# Mutational analysis of a nanobody designed against a TerB family protein

Target, a TerB family tellurite resistance protein from Bacteroidales: MDALVKSQFLCLYCMVLADGIIDALEMEKLYKIGTEQYGLTQAEITSAVRDAGTSFIFPESLPDKIRLLMNLAEIALADNDIDPTEKALMRKYIIKMGFLESNADGISDFIFSAVQNHLTLEQVLNSISNN

Starting nanobody: EVQLVESGGGLVQAGGSLRLSCAASGSTSKRSLMRWYRQAPGKQRELVASIFSNGSTNYVDSVKGRFTISRDNAENTLYLQMNSLKPEDTAVYYCWDFIMTEYAESYWGQGTQVTVSS

Backbone model:
Amino acid sequence: MDALVKSQFLCLYCMVLADGIIDALEMEKLYKIGTEQYGLTQAEITSAVRDAGTSFIFPESLPDKIRLLMNLAEIALADNDIDPTEKALMRKYIIKMGFLESNADGISDFIFSAVQNHLTLEQVLNSISNN
Amino acid sequence: EVQLVESGGGLVQAGGSLRLSCAASGSTSKRSLMRWYRQAPGKQRELVASIFSNGSTNYVDSVKGRFTISRDNAENTLYLQMNSLKPEDTAVYYCWDFIMTEYAESYWGQGTQVTVSS
């Protein structure tokens, strides 16, 4: 498995674990994202989660950052509620991706709002293209 | 830098209508998310309505069915059509823009007063 793909998937898994309780809806979202977006098998997903604790590698391009942030938000919103630990983790990932800390709350709000309104990645990326 | 200028506020009787406008100038960057907020005297500013660049909308429950947010991309203008106005809708209404780039920028307008008399 590509190191960048594994790292992004482990970020998603950390969101599932954020409150210390594995939620079935969040795990279902995790497997769906892994199979449909990353082309992973269930065996590859199981192997990746067993390797938790490896160092994280974050995407460099804005489109890839947005993809990861939207997937993180999809998992956090699996039961239509965001707990404080998931919100804090989202903020931390935004900063680790290289965004300014002063912008982290605005970015988080934008991403969660987009996912809550069922925007696709393509729709979101169209909204951020410099025209 | 973006400047937002609201207009269309005023005094109206309960049951009446107003249409707020918010003109954006300065940057030609695509707006990612636009909102109307309102602030009644002695209260915190609250979200009223949101619209994404793709046209998706959201409303706070208290205005659903009465208010309509819309935009005109060609004119860089955000609108709020307010129908069946009630005295509790009295507030200063603010438009707000968010532009998602690597720098993530947000902008506020100066506000326009809406007063609904009973």
């Amino acid at each position: 498995m590509d190191a960048l793909v594994k790292s992004q998937f482990l970020c998603l898994y950390c969101m599932v674990l954020a409150d210390g309780i594995i939620d079935a809806l969040e795990m279902e979202k995790l497997y769906k994202i892994g199979t449909e977006q990353y082309g992973l098998t269930q065996a590859e997903i199981t192997s990746a989660v067993r390797d938790a604790g490896t160092s994280f590698i974050f995407p460099e391009s804005l489109p890839d950052k947005i993809r990861l942030l939207m997937n993180l938000a999809e998992i956090a919103l699996a039961d239509n509620d965001i707990d404080p630990t998931e919100k804090a983790l989202m903020r931390k990932y935004i900063i680790k991706m290289g965004f300014l800390e002063s912008n982290a709350d605005g970015i988080s709000d934008f991403i969660f709002s987009a996912v809550q309104n069922h925007l696709t990645l393509e729709q979101v990326l169209n909204s951020i293209s410099n025209n | 830098e973006v400047q937002l200028v609201e207009s269309g506020g005023g005094l109206v009787q309960a049951g009446g209508s107003l249409r707020l406008s918010c003109a954006a100038s300065g940057s030609t960057s695509k707006r990612s998310l636009m909102r109307w907020y309102r602030q009644a005297p002695g209260k915190q500013r609250e979200l009223v309505a949101s619209i994404f660049s793709n046209g998706s909308t959201n409303y706070v429950d208290s205005v659903k069915g009465r208010f309509t947010i819309s935009r005109d991309n060609a004119e860089n203008t955000l609108y709020l059509q307010m129908n069946s106005l009630k005295p509790e809708d009295t507030a200063v209404y603010y438009c707000w823009d968010f532009i998602m780039t690597e720098y993530a920028e947000s902008y506020w307008g100066q506000g326009t007063q809406v007063t609904v008399s009973s």

Residues were numbered sequentially along each chain, not by an antibody scheme. All structures and effects on binding came from computational prediction, and none from laboratory measurement.

The site was largely helical, comprising target residues from N103 to N117, neighbours such as I66 and F99, and the stretch from L119 to the C-terminus. Binder residues S32, L33, F52, F98 and M100, drawn from all three CDRs, surrounded target F110. Binder R35 formed a salt bridge with target D109 and a hydrogen bond to S113, while binder N58 hydrogen-bonded to target N117. Each variant was built on the running best, initially the starting design.

## 1. F98M and M100I

In CDR3, F98 lay against target G106, I107 and F110, and M100 against target I66, F99, I107, F110 and I128. Predicted binding of the F98M/M100I variant was far weaker than that of the running best. No reliable pose emerged. Losing a flat ring and exchanging a flexible chain for a branched one may have spoiled the fit to this hydrophobic patch.

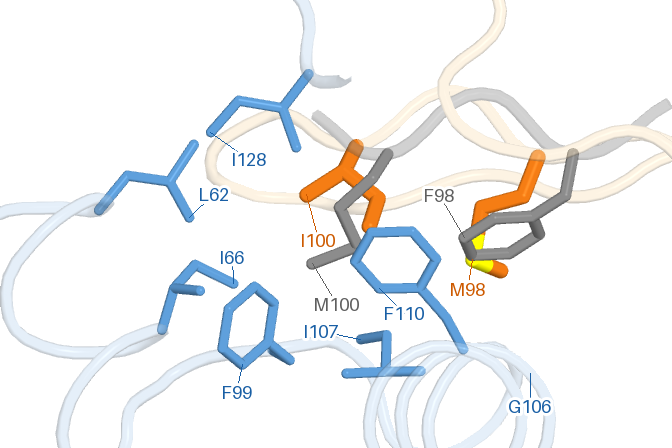
F98M and M100I (old side chains gray, new ones orange), with target residues including F99, I107 and F110 in blue. Here and below, any dashes link polar atoms that lie close in one sampled model; only those that persist from model to model count as bonds in the text.

## 2. F52R and F98I

F52 in CDR2 covered target F110, S113, A114, N117 and L119, while binder F98 also met F110. The predicted effect of F52R with F98I on binding was strongly negative. The nanobody could not be placed with confidence, plausibly because two rings had left F110 and a charge had entered a largely nonpolar contact.

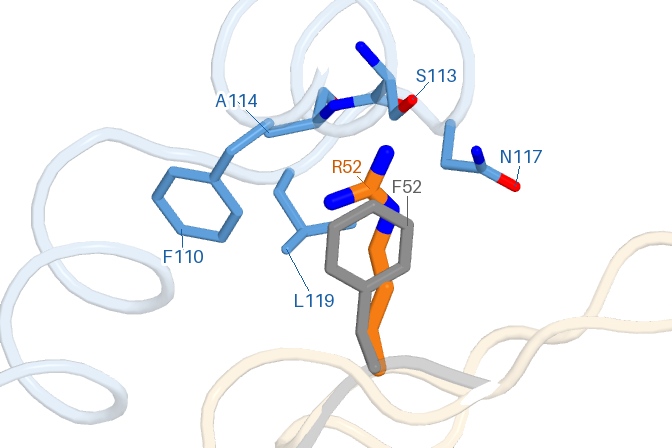
F52R overlaid on the earlier pose, with target F110, S113, A114, N117 and L119.

## 3. F98Y and E102Y

Within CDR3, F98 rested on the target helix at G106, whereas E102 only grazed target L62 and F99. The computed binding call for F98Y with E102Y was a large loss. No dependable complex was obtained. The added hydroxyl at position 98 may have lacked room, although a bulky ring at 102 could also have been responsible.

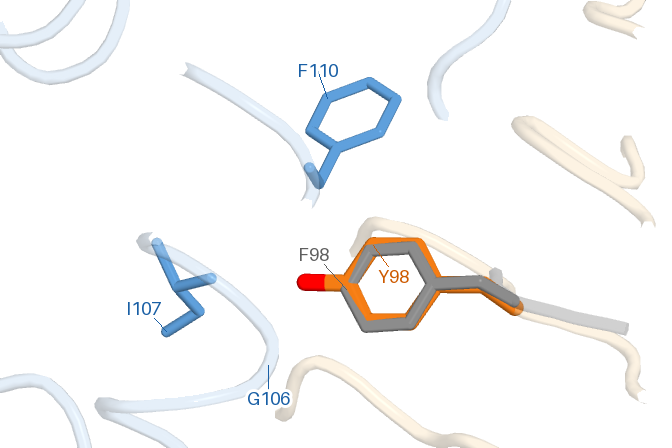
F98Y beside target G106, I107 and F110.

## 4. S29G and L33G

In CDR1, S29 had no persistent target contact, and L33 leaned against target F110. In terms of predicted binding, S29G with L33G was a long step backward. The pose became uncertain. Glycine removed a hydrophobic partner of F110, and two glycines may also have loosened the loop.

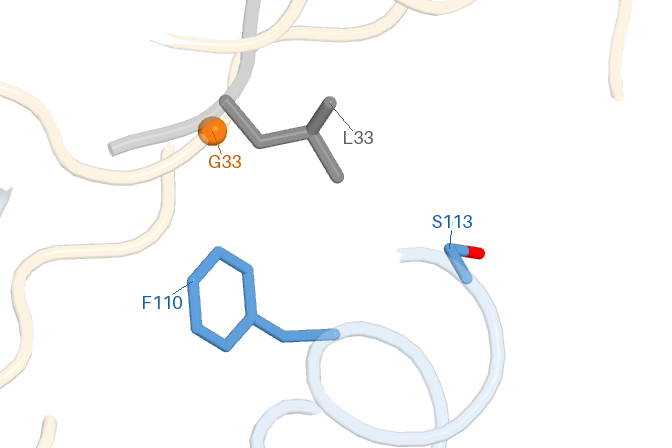
L33G near target F110 and S113.

## 5. S53N and N54T

CDR2 residues S53 and N54 contacted target S127 and L119, respectively. The S53N/N54T variant was predicted to bind far more weakly than the running best. It had no convincing pose, and the contacts did not explain so large a loss from modest polar mutations.

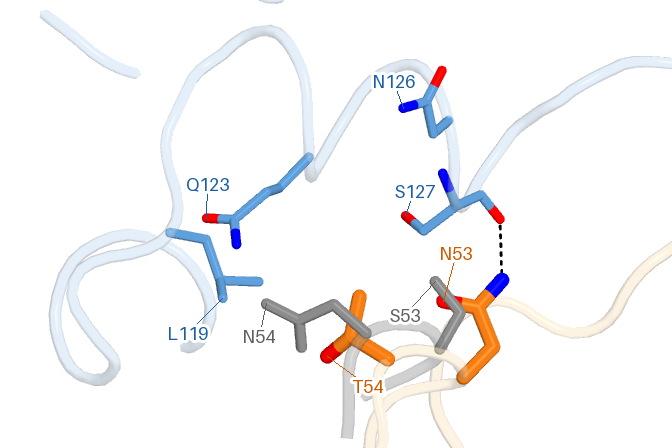
S53N and N54T with target L119, Q123, N126 and S127.

## 6. S53I and A104R

Binder S53 adjoined target S127, and A104 in CDR3 sat against target N103 and I107. The modelled effect of S53I with A104R on binding was sharply negative. No trustworthy placement was found. Arginine may have been too large for the space alanine occupied, but its effect was not isolated.

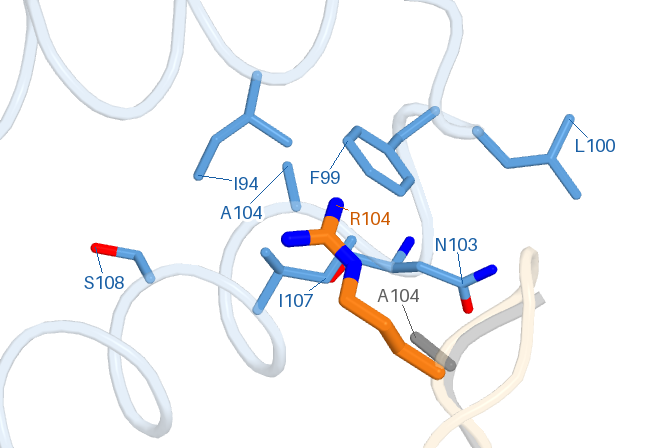
Binder A104R superimposed on the earlier pose, near target F99, N103 and I107.

## 7. F98V and Y103N

Binder F98 covered target G106, I107 and F110, and binder Y103 made a backbone hydrogen bond to target N103. For F98V with Y103N, the binding prediction was a heavy loss. The interface could not be modelled reliably. Valine was probably a poor substitute for the ring, and removing the tyrosine may have altered the shape of CDR3.

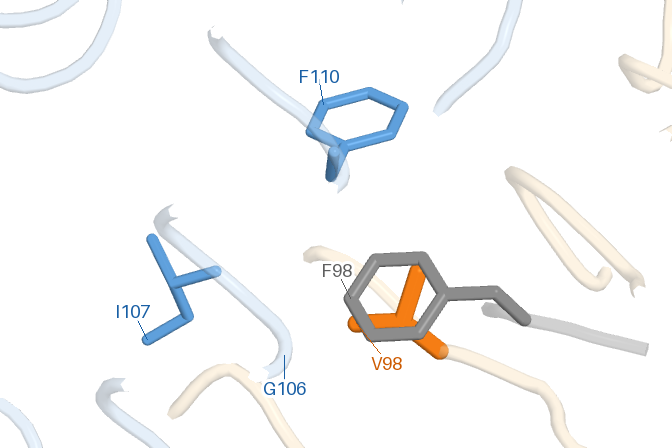
F98V facing target G106, I107 and F110.

## 8. T101A and E102N

T101 and E102 in CDR3 merely brushed target L62 and F99. In expected binding, T101A with E102N was a major setback. No credible pose resulted, which such marginal contacts did not explain. The starting design remained the running best.

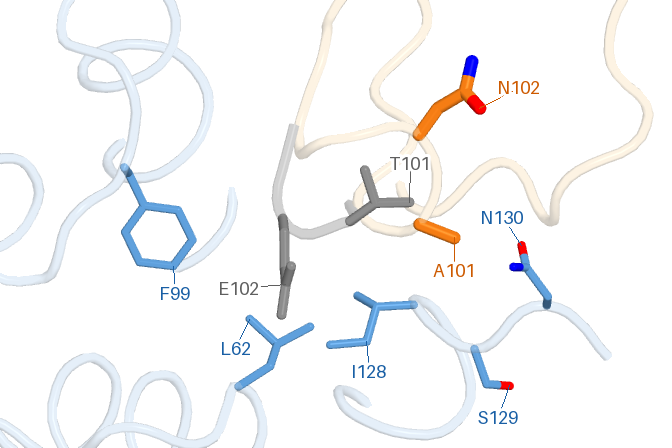
T101A and E102N near target L62, F99 and I128.

## 9. S29L and T57S

S29 in CDR1 lacked a steady partner, and T57 in CDR2 only skimmed target N117. Predicted binding of the S29L/T57S variant was stronger than that of the running best, and both mutations were carried forward. L29 now rested against target S129, while S57 remained marginal. The longer leucine may have extended the interface toward the target's C-terminus, though neither mutation was tested alone.

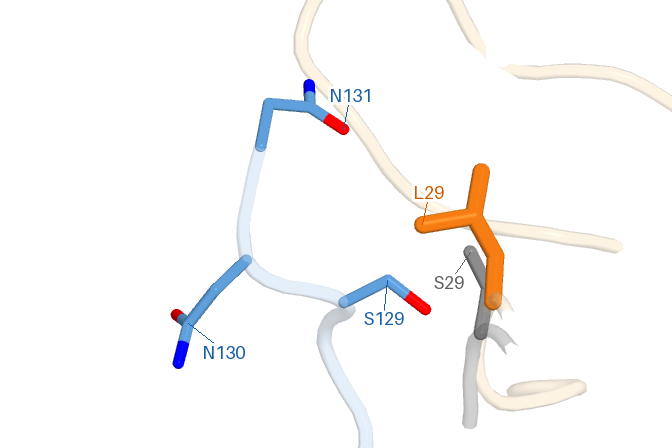
S29L with target S129, N130 and N131.

## 10. N54W and S57K

In the new running best, N54 lightly touched target L119 and Q123, and S57 grazed target N117. The predicted effect of N54W with S57K on binding was neutral, and neither was kept. The pose shifted, with W54 against target F110, S113, A114 and L119, and K57 without a stable contact. Binder S53 and S56 gained hydrogen bonds to target S127 and N117, respectively, and binder A104 reached target F99. However, binder L29 and K30 lost their contacts with target S129, and S32 its hydrogen bond to target S127. These gains and losses apparently cancelled.

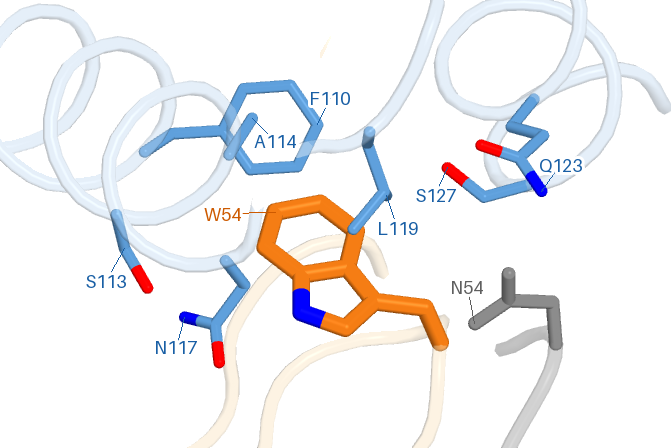
N54W with target F110, S113, A114 and L119.

## 11. S53R and S56T

In CDR2, S53 and S56 made only glancing contact with target S127 and L119, respectively. The computed binding call for S53R with S56T was a gain, and both entered the running best. R53 now lay against S127 and T56 against L119. Arginine's long chain and threonine's extra methyl group probably filled gaps at the rim, although their contributions could not be separated.

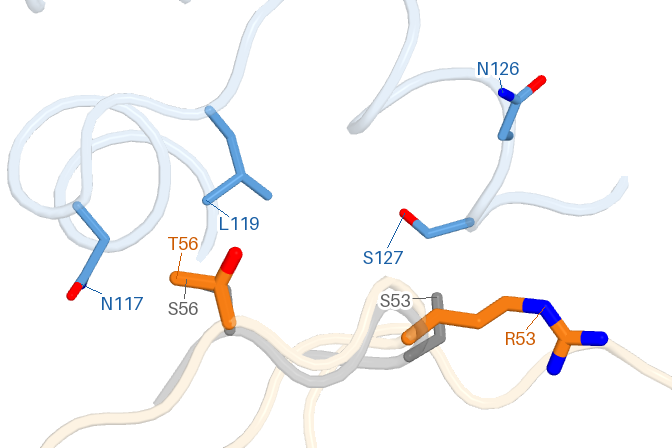
S53R and S56T with target N117, L119, N126 and S127.

## 12. K30S and N54D

K30 in CDR1 hydrogen-bonded to the backbone of target N126, lay along S127 and I128, and bonded through its own backbone to S129. Binder N54 skimmed target L119 and Q123. In terms of predicted binding, K30S with N54D was a step backward. S30 made only a backbone hydrogen bond to target N131, while D54 bonded to target Q123 and binder R53 to the N126 backbone. The new bonds seemingly did not compensate for the lysine's broader contact.

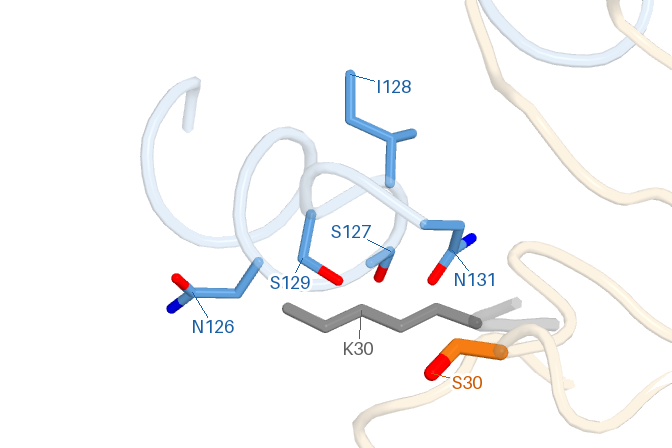
K30S alongside target N126, S127, I128, S129 and N131.

## 13. N54S and E102R

Binder N54 lay at the fringe of target L119 and Q123, and binder E102 by now rested on target L62. Modelled binding of the N54S/E102R variant was on par with that of the running best, which was retained. S54 settled against Q123, whereas R102 only brushed target L62, F99 and N131. Tolerance of the charge reversal suggested that a negative charge at 102 was not essential.

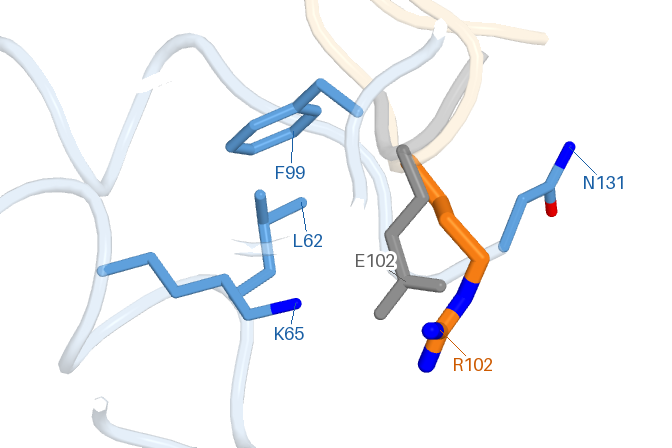
E102R near target L62, K65, F99 and N131.

## 14. R53T and F98S

Binder R53 contacted target S127, and F98 still covered target G106, I107 and F110. The expected effect of R53T with F98S on binding was severely negative. T53 preserved the S127 contact, but S98 scarcely reached F110, and binder M100 lost target F99. This pointed to depleted hydrophobic packing around position 98 as the likelier cause.

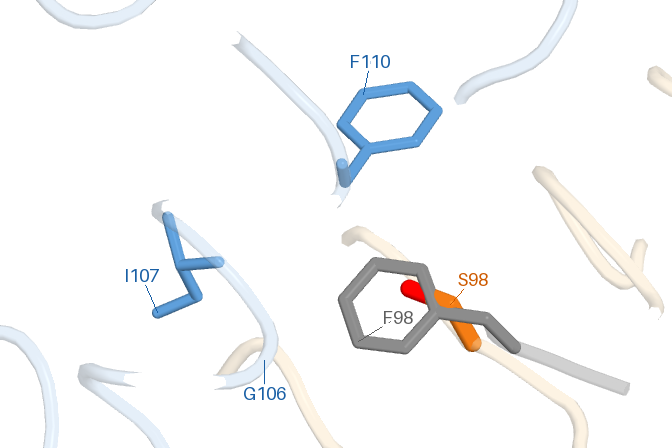
F98S opposite target G106, I107 and F110.

## 15. S32F and L33F

In CDR1, S32 touched target F110 and S127 and hydrogen-bonded to the S127 backbone, while L33 flanked F110. The binding prediction for S32F with L33F was a large loss. No well-defined pose remained. Two added rings probably overcrowded this region, and phenylalanine had no hydroxyl to offer the target backbone.

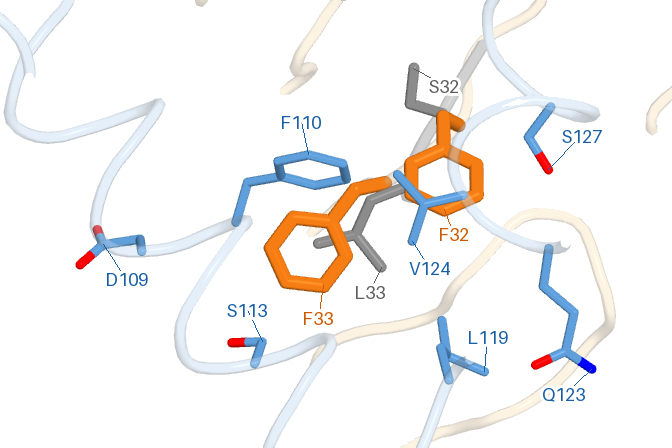
S32F and L33F with target residues including F110, S113 and S127.

## 16. L29E and L33P

CDR1 leucines L29 and L33 met target S129 and F110, respectively. In computed binding, L29E with L33P fell far behind the running best. The nanobody's placement was unresolved. Proline may have distorted the backbone beside F110, and glutamate may have suited the S129 contact less well than leucine.

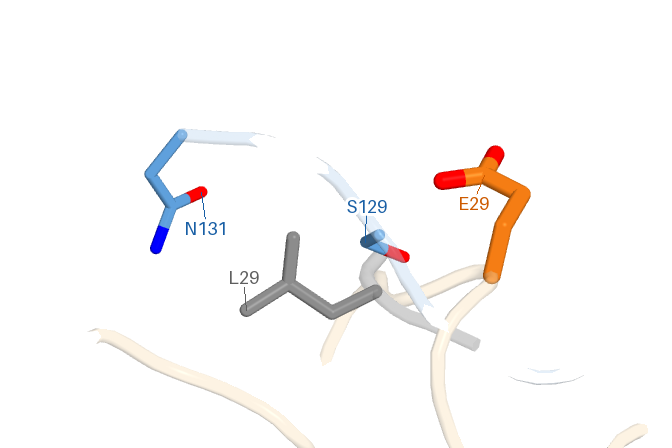
L29E overlaid on the earlier pose, with target S129 and N131.

## The final design and the target's preferences

The best design overall was variant 11, carrying S29L, S53R, S56T and T57S. Its predicted binding was far better than that of the starting nanobody, and its interface was modelled with moderate confidence.

Final sequence: EVQLVESGGGLVQAGGSLRLSCAASGSTLKRSLMRWYRQAPGKQRELVASIFRNGTSNYVDSVKGRFTISRDNAENTLYLQMNSLKPEDTAVYYCWDFIMTEYAESYWGQGTQVTVSS

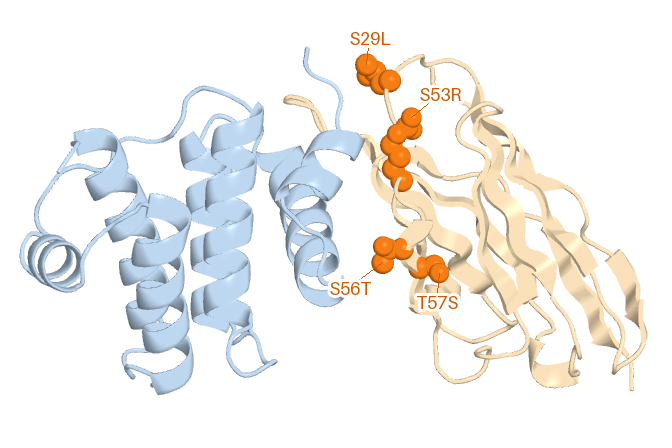
The final complex, with the target pale blue, the binder pale orange and the mutated side chains as orange spheres.

The predictions favored a hydrophobic core around target F110 and I107, with phenylalanines at binder positions 52 and 98, leucine at 33 and methionine at 100. Around it, they favored retaining polar anchors: a small, hydrogen-bonding S32, a long K30 along target N126 to S129, a positive R35 opposite target D109, and N58 beside target N117. Gains accompanied larger side chains at the rim, namely binder L29, R53 and T56 against target S129, S127 and L119. Binder positions 54 and 102 accepted some mutations without net benefit.

Because mutations came in pairs, preferences at single positions remained inferences. With that caveat, the predictions favored avoiding replacement of binder F98 or L33, a charge at 52, bulk at 32 or 104, and shortening of K30. They also favored caution at the lightly contacting positions 101 and 102, where sparse contact did not guarantee tolerance.